Target, holo-ACP synthase from Corynebacterium sanguinis: MHKIFERFLPAALRGPRAESAGPVPAPYVRVGCDVAAISDVQWAMDRFGDRYLTRVFGLSGPLSRYELSPQHLAGKFAAMEAVAKILDVRATSVPLGDIEIVNNPSGRPSVVLHRRASEVARALGVQAWDVSISHEADTAFAVAVATGLAGRGGQTQETQSSQFRQV

Starting minibinder: MEVDISAKTAKEVYEAAMRFLRENGLLEAFTEEQRDALTDLALAMLAAMSRRAPFELANEADGVRFEISGERDGDRWRVRLRVRAAD

Predicted structure:
Amino acid sequence: MHKIFERFLPAALRGPRAESAGPVPAPYVRVGCDVAAISDVQWAMDRFGDRYLTRVFGLSGPLSRYELSPQHLAGKFAAMEAVAKILDVRATSVPLGDIEIVNNPSGRPSVVLHRRASEVARALGVQAWDVSISHEADTAFAVAVATGLAGRGGQTQETQSSQFRQV
Amino acid sequence: MEVDISAKTAKEVYEAAMRFLRENGLLEAFTEEQRDALTDLALAMLAAMSRRAPFELANEADGVRFEISGERDGDRWRVRLRVRAAD
């Protein structure tokens, strides 16, 4: 599944020789991307207010104090969806609110996973995330990248590629 | 009472559902609790749609049950809203 990626990963990610009798964890990279219409987020905020923010973004507490412009939220939403694609949330039933996009002190977005999302990422062998968000006109766009090691418990080995659940 | 909706976005689905309810005189007749239950249902639908997952959702208040189900059909959603007396 990801064997070709091993040839393109940095040597540090190919890691120590490992060895031995068992399978060697294989480095991988997964990419997800998504877009969100800023006007769709504006519409939902106007219609549902704080309940939309709480239910869909998992935000809590006094929400009006944070800079929650539709543009910023659409970017966060696109980033959450990009991460969700990497986690294959349709198959794993990860709530979107378990994926949090926070800004570092420098303003750069980063990924924080909670509860089910964290468990799924761990099972996939994810070791690091990065995410980038951009806006133009009515569109927010996000790219998420995960790096990790397959073959630990996150390898989608025979069980998911087998046809018995898929039939 | 029910309606079938086909639309590309959650906004379009929601607006079609609200138009159906208004045109049948239901929207104005709902109690505050019924409107709140409908709002919770709409938010659950938005969450499911954001994940592109099929859904079957229900809520109820003050003797009325709201049921909404949907799935992707190509680049559109096929959604059914049903409003009926609760058991």

The site was a mostly helical surface of the target, where the aromatic residues W43, F48, Y52 and F77 mixed with the positively charged R47, R51 and R55. The 87-residue binder met it mainly through helix 2, with helix 1 adding contacts around target W43. All the structures and outcomes here were computed, so treat them as plausible predictions that no measurement has verified.

The first mutant changed the binder's K to W at position 11, in helix 1, and R to W at position 52, in a loop. K11 had rested against target W43, and R52 had sat near the like charge of target R90. Together, these substitutions were predicted to disfavor binding. The binder shifted, with W11 still on target W43 and W52 finding no lasting partner. Any relief from charge repulsion was apparently outweighed, and the starting design remained the running best.

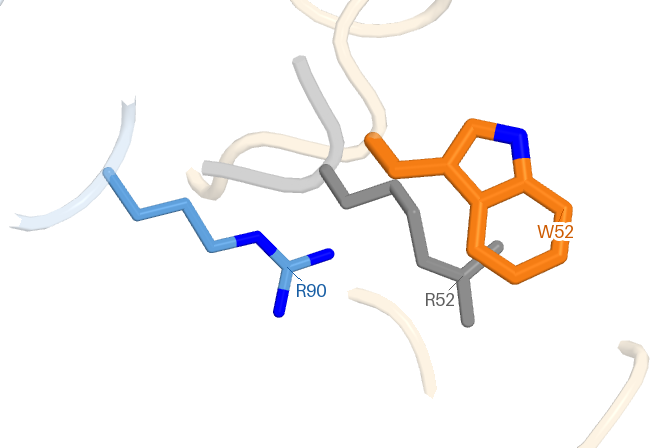
R to W at binder position 52, with the old side chain in gray, the new one in orange and target R90 in blue. Only one of the repeated predictions is pictured each time, with dashes for its possible hydrogen bonds; the text follows the consensus of the predictions, so the two can differ.

Next came L to A at position 43, in helix 2, with L to V at position 81, in strand 4. Binder L43 had nestled among target F48, R51, Y52 and R55, while L81 had no regular contact with the target. With both in place, the binder appeared in the model to roughly match the running best, and neither was kept. A43 still reached target F48 and R51, and a shift brought binder A44 and the backbone of binder D40 onto target R55, perhaps compensating for the smaller side chain.

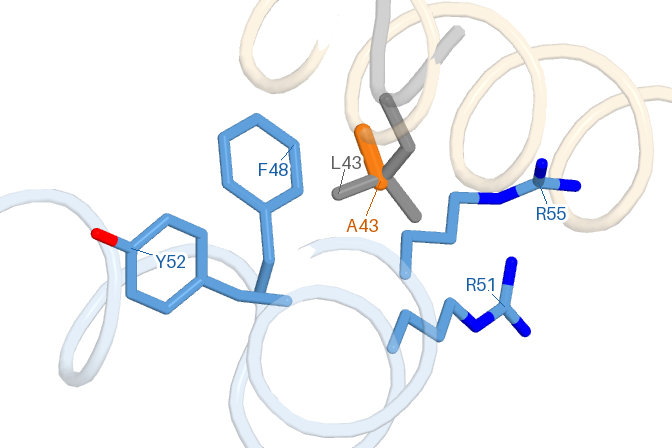
L to A at binder position 43, with target F48, R51, Y52 and R55.

Another mutant paired K to W at position 11 with L to E at position 43, replacing the lysine on target W43 and the leucine among target F48, R51, Y52 and R55. When introduced into this binder, the pair severely impaired predicted binding. The model could no longer place the binder with confidence. I suspect the cost of burying a carboxylate against aromatic rings, even with arginines nearby, though this mutant did not separate the two substitutions.

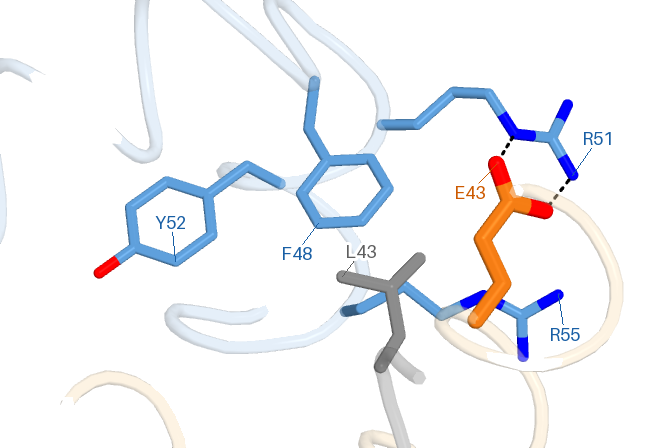
L to E at binder position 43, with target F48, R51, Y52 and R55.

Y to N at position 14 was tried alongside L to D at position 46. Binder Y14, in helix 1, had lain across target W43, R47 and F48, and L46, in helix 2, had also touched F48. The combination was computed to disfavor binding. In the altered pose, N14 reached only target W43, which D46 merely grazed. Short polar side chains were probably poor cover for the ring of target F48.

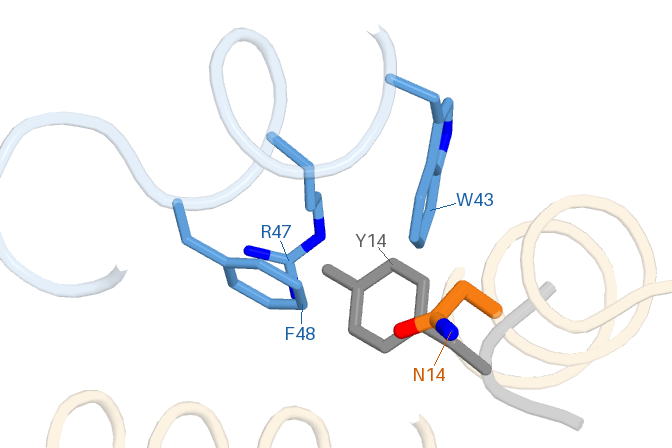
Y to N at binder position 14, with target W43, R47 and F48.

Y to V at position 14 then replaced the same tyrosine, with its contacts to target W43, R47 and F48, on its own. In the prediction, this binder probably underperformed the running best. Valine kept only target W43, and farther along, binder R51 lost its contact with target L96. If the difference was real, it suggests that this position needed the reach of a large side chain.

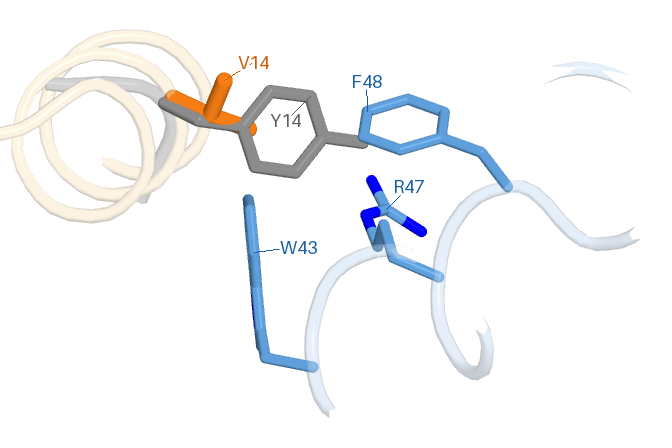
Y to V at binder position 14, with target W43, R47 and F48.

Also in helix 1, A to V at position 10 enlarged a residue that had only brushed target W43. It had essentially no effect on predicted binding. The binder moved, V10 settled against target D40 and W43, and binder Y14 gained a hydrogen bond to target R47. The contacts did not explain why these additions brought no benefit, and the alanine stayed.

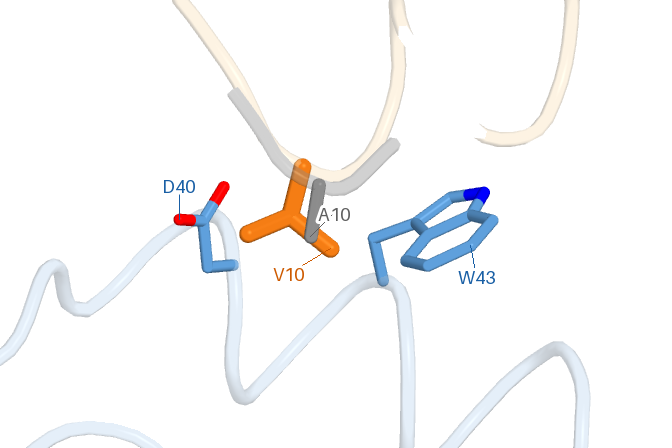
A to V at binder position 10, with target D40 and W43 and the old binder laid onto the new pose.

In helix 2, S to Y at position 50 replaced a small residue lying against target F77. This substitution was predicted to favor binding. The tyrosine touched target Y52, V56 and F77 and formed a hydrogen bond with Y52, while in the adjusted pose binder R51 gained a salt bridge to target E81. A ring with a polar tip plausibly suited this largely hydrophobic patch. The mutant became the running best.

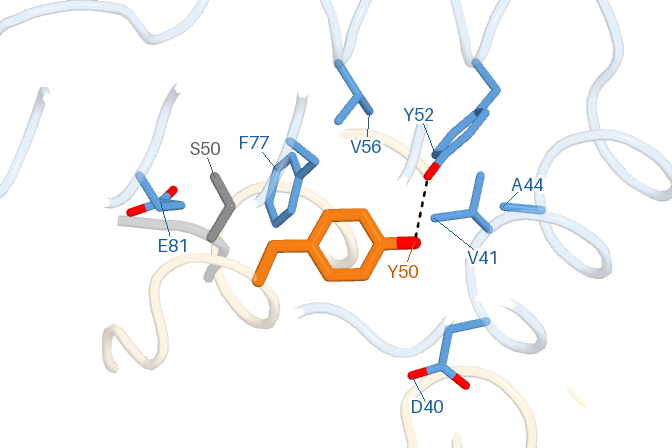
S to Y at binder position 50, with target residues including Y52, V56, F77 and E81.

On that background, K to R at position 11 exchanged the lysine on target W43 for another positive residue. With it in place, the modelled binder underperformed the running best. Arginine still leaned on target W43, but the salt bridge from binder R51 to target E81 disappeared. That loss elsewhere may have mattered, since the local contact offered no explanation.

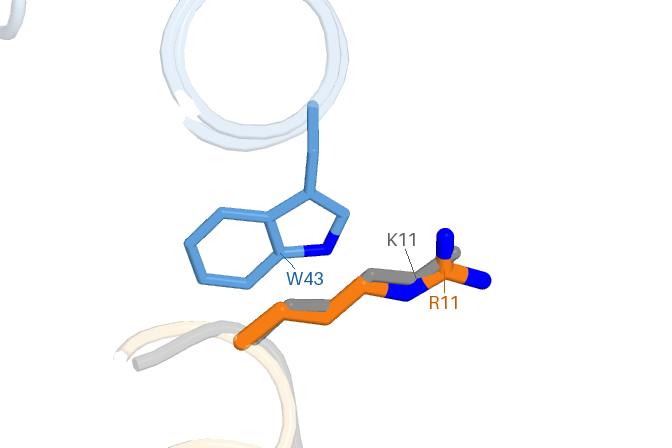
K to R at binder position 11, with target W43.

K to R at position 11 was also combined with A to W at position 48, in helix 2. The lysine had touched target W43, whereas the alanine had no consistent partner on the target. The pair impaired computed binding. The pose changed, R11 stayed on target W43, and W48 made no stable contact, so its extra bulk seemingly added nothing to the interface.

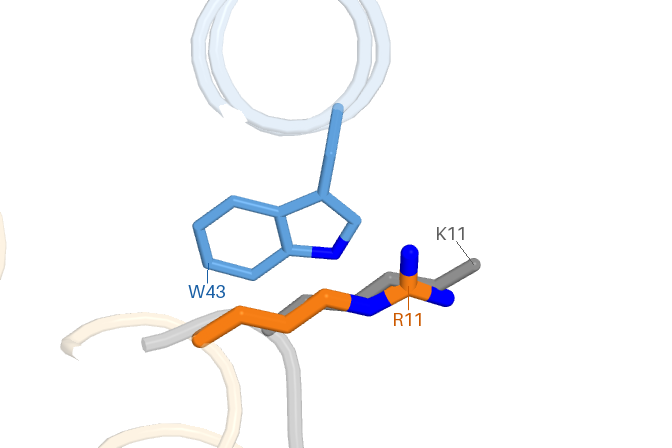
K to R at binder position 11 in the double mutant, with target W43.

The following mutant carried D to E at position 40 and A to I at position 47, both in helix 2. Binder D40 had formed salt bridges with target R51 and R55, and A47 had made no dependable contact. These substitutions were predicted to favor binding. E40 kept both bridges and also lay against target R51, while I47 reached target R55 and V56. The longer side chains likely filled the interface better, although binder T39 let go of target R51 and binder L46 of target W43. Neither substitution could be credited alone, and both joined Y50 in the running best.

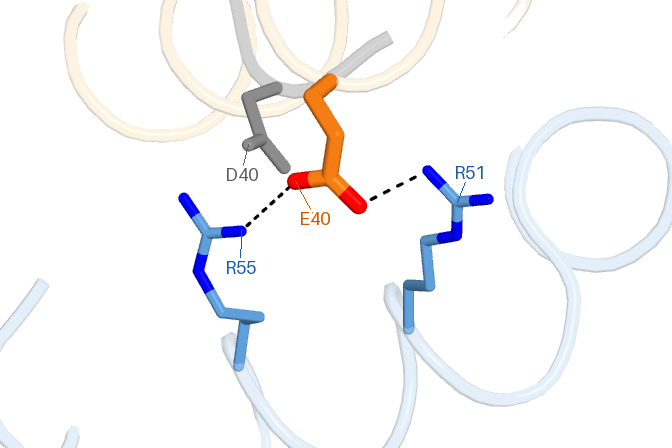
D to E at binder position 40, with target R51 and R55.

L to R at position 43 replaced the leucine surrounded by target F48, R51, Y52 and R55. With arginine there, the binder was predicted to fall far short of the running best. No reliable bound arrangement emerged. A positive charge between two target arginines, in a spot suited to a nonpolar side chain, was the likely problem.

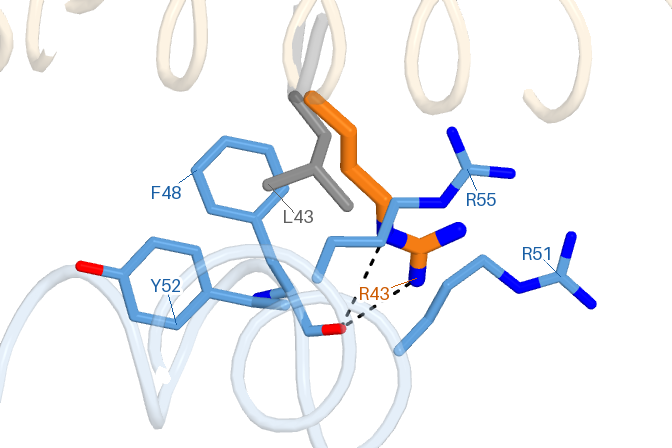
L to R at binder position 43, with target F48, R51, Y52 and R55.

Then K to R at position 11 was paired with Y to S at position 50. Binder K11 had touched target W43, and Y50 had contacted target Y52, V56 and F77, with a hydrogen bond to Y52. The pair left predicted binding about unchanged and was not adopted. R11 held on to target W43, while S50 kept only F77. The contacts did not account for the tie, given how each position had behaved earlier. Possibly the tyrosine mattered less once binder I47 also covered target V56.

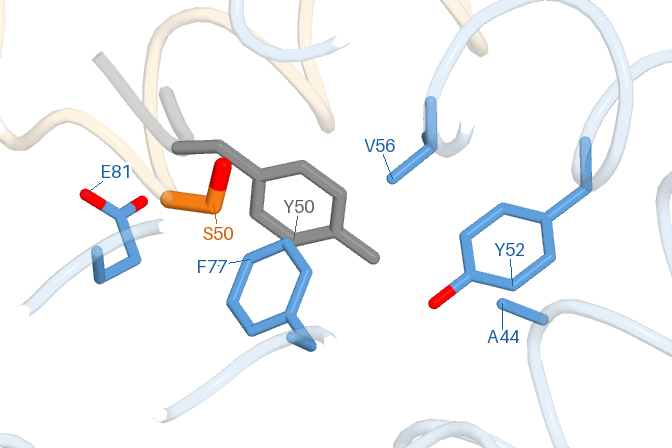
Y to S at binder position 50, with target residues including Y52, V56 and F77.

T to W at position 39 and A to F at position 42 put aromatic rings in place of two small helix 2 residues, both of which had rested on target F48. In the model, this disfavored binding. F42 stayed on target F48, but W39 lay on target R51 instead, and binder E40 lost its packing against that arginine. The space around target F48 may have been too tight for both rings.

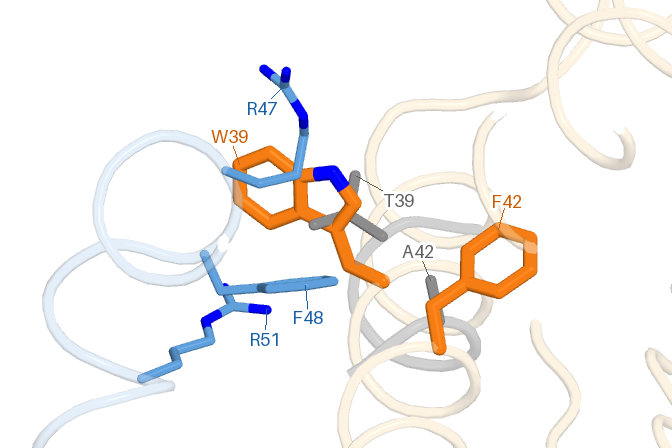
T to W at binder position 39 and A to F at position 42, with target R47, F48 and R51.

L to E at position 43 was next made by itself, again replacing the leucine against target F48, R51, Y52 and R55. The binder was predicted to underperform the running best by a wide margin, and its placement became uncertain. With both charges now faring badly here, and alanine tolerated earlier, the simplest reading was that this position needed to stay nonpolar.

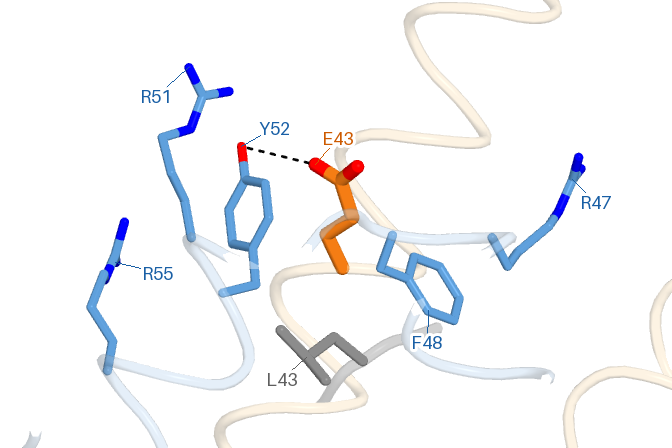
L to E at binder position 43, with target R47, F48, R51, Y52 and R55.

A further mutant combined L to A at position 43 with I to S at position 47. The leucine had occupied that same cluster around target F48, and the isoleucine had covered target R55 and V56. Together, the substitutions greatly impaired predicted binding. A43 scarcely reached target F48, R51 and R55, and S47 kept only R55. An earlier mutant had managed with alanine at both positions, but it was compared with the starting design. Here, shrinking both residues probably removed much of the hydrophobic packing on which the running best relied.

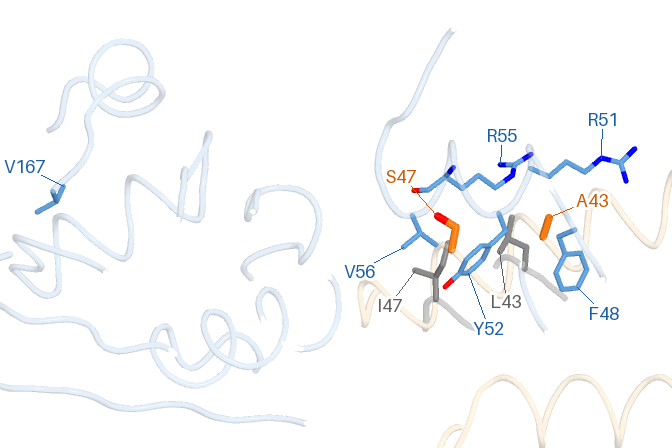
L to A at binder position 43 and I to S at position 47, with target residues including F48, R51, Y52, R55 and V56.

Y to L at position 50 replaced the ring that had touched target Y52, V56 and F77 and hydrogen-bonded to Y52. This substitution was computed to disfavor binding. Leucine retained target Y52 and F77 but lost V56 and the hydrogen bond, while binder R52 gained a salt bridge to target D34. Lost contacts alone were a weak explanation, since serine had given up more in a mutant that tied. Perhaps a branched side chain without a hydroxyl fitted awkwardly here.

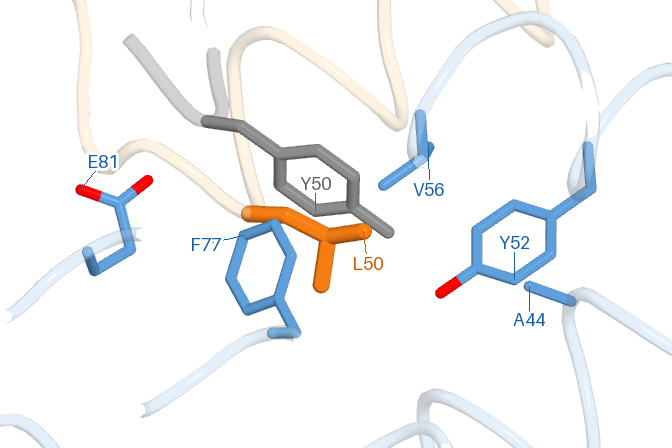
Y to L at binder position 50, with target residues including Y52, V56 and F77.

T to D at position 39 came with Y to I at position 50. The threonine had rested on target F48, and the tyrosine on target Y52, V56 and F77. With these in place, the binder appeared in the model to trail the running best. D39 formed salt bridges with target R47 and R51, I50 touched target Y52 and F77, and binder L46 picked up target W43 and A44. However, binder Y14 left target F48, and target R51 lost its bridge to binder D36 and its packing with binder E40. The new charge may have competed with existing partners, and isoleucine may have shared leucine's difficulty.

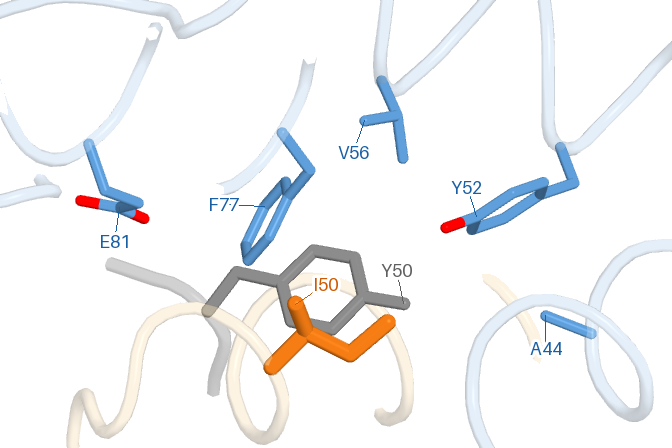
Y to I at binder position 50, with target residues including Y52, V56 and F77.

L to K at position 46 was combined with Y to S at position 50. Binder L46 had lain against target F48 and Y52, while Y50 had held its hydrogen bond to target Y52 and its contacts with Y52, V56 and F77. When introduced into this binder, the pair improved predicted binding. K46 ran along target W43, A44 and F48 and formed a salt bridge with target D40. S50 kept target F77, and binder R52 bridged to target D34, although binder Y14 lost target F48. Lysine plausibly supplied both a nonpolar stem for the rings and a charged tip for the acid, but it was never tested alone. Both substitutions were kept.

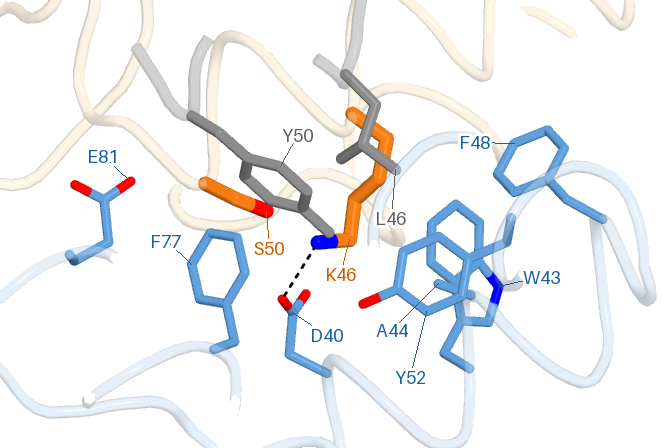
L to K at binder position 46 and Y to S at position 50, with target residues including D40, W43, A44, F48, Y52 and F77.

That mutant was the best design overall: MEVDISAKTAKEVYEAAMRFLRENGLLEAFTEEQRDALTELALAMKIAMSRRAPFELANEADGVRFEISGERDGDRWRVRLRVRAAD

It differed from the start by D to E at position 40, L to K at position 46 and A to I at position 47, with position 50 back at serine. It was predicted to bind far better than the starting design, through a confidently modelled interface.

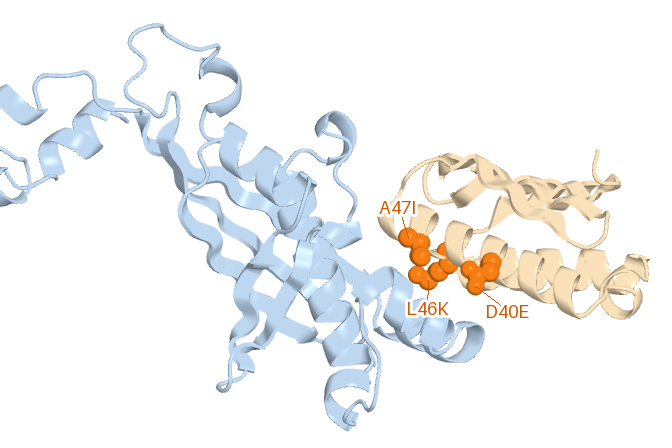
The whole final complex, with the target in pale blue, the binder in pale orange and the side chains that differ from the start as orange spheres.

For this target, the predictions favored a binder helix with a hydrophobic center and well-placed charges around it. The center was binder L43, among target F48, R51, Y52 and R55, supported by I47 on target R55 and V56. On one side, acidic binder D36 and E40 met target R51, with E40 also reaching R55. On the other, basic binder K46, R51 and R52 paired with target D40, E81 and D34, respectively. The favored designs also kept small residues at binder positions 39 and 42 against target F48, and K11 and probably the large ring of Y14 against target W43. Binder position 50 suited tyrosine or serine, depending on its neighbors.

The predictions argued most strongly against a charge of either sign at binder position 43, and against shrinking positions 43 and 47 together. They also disfavored leucine at 50 and, in most settings, replacing K11. Bulky rings at 39 and 42, aspartate at 39 or 46, and isoleucine at 50 looked unpromising too, though those were seen only in double mutants.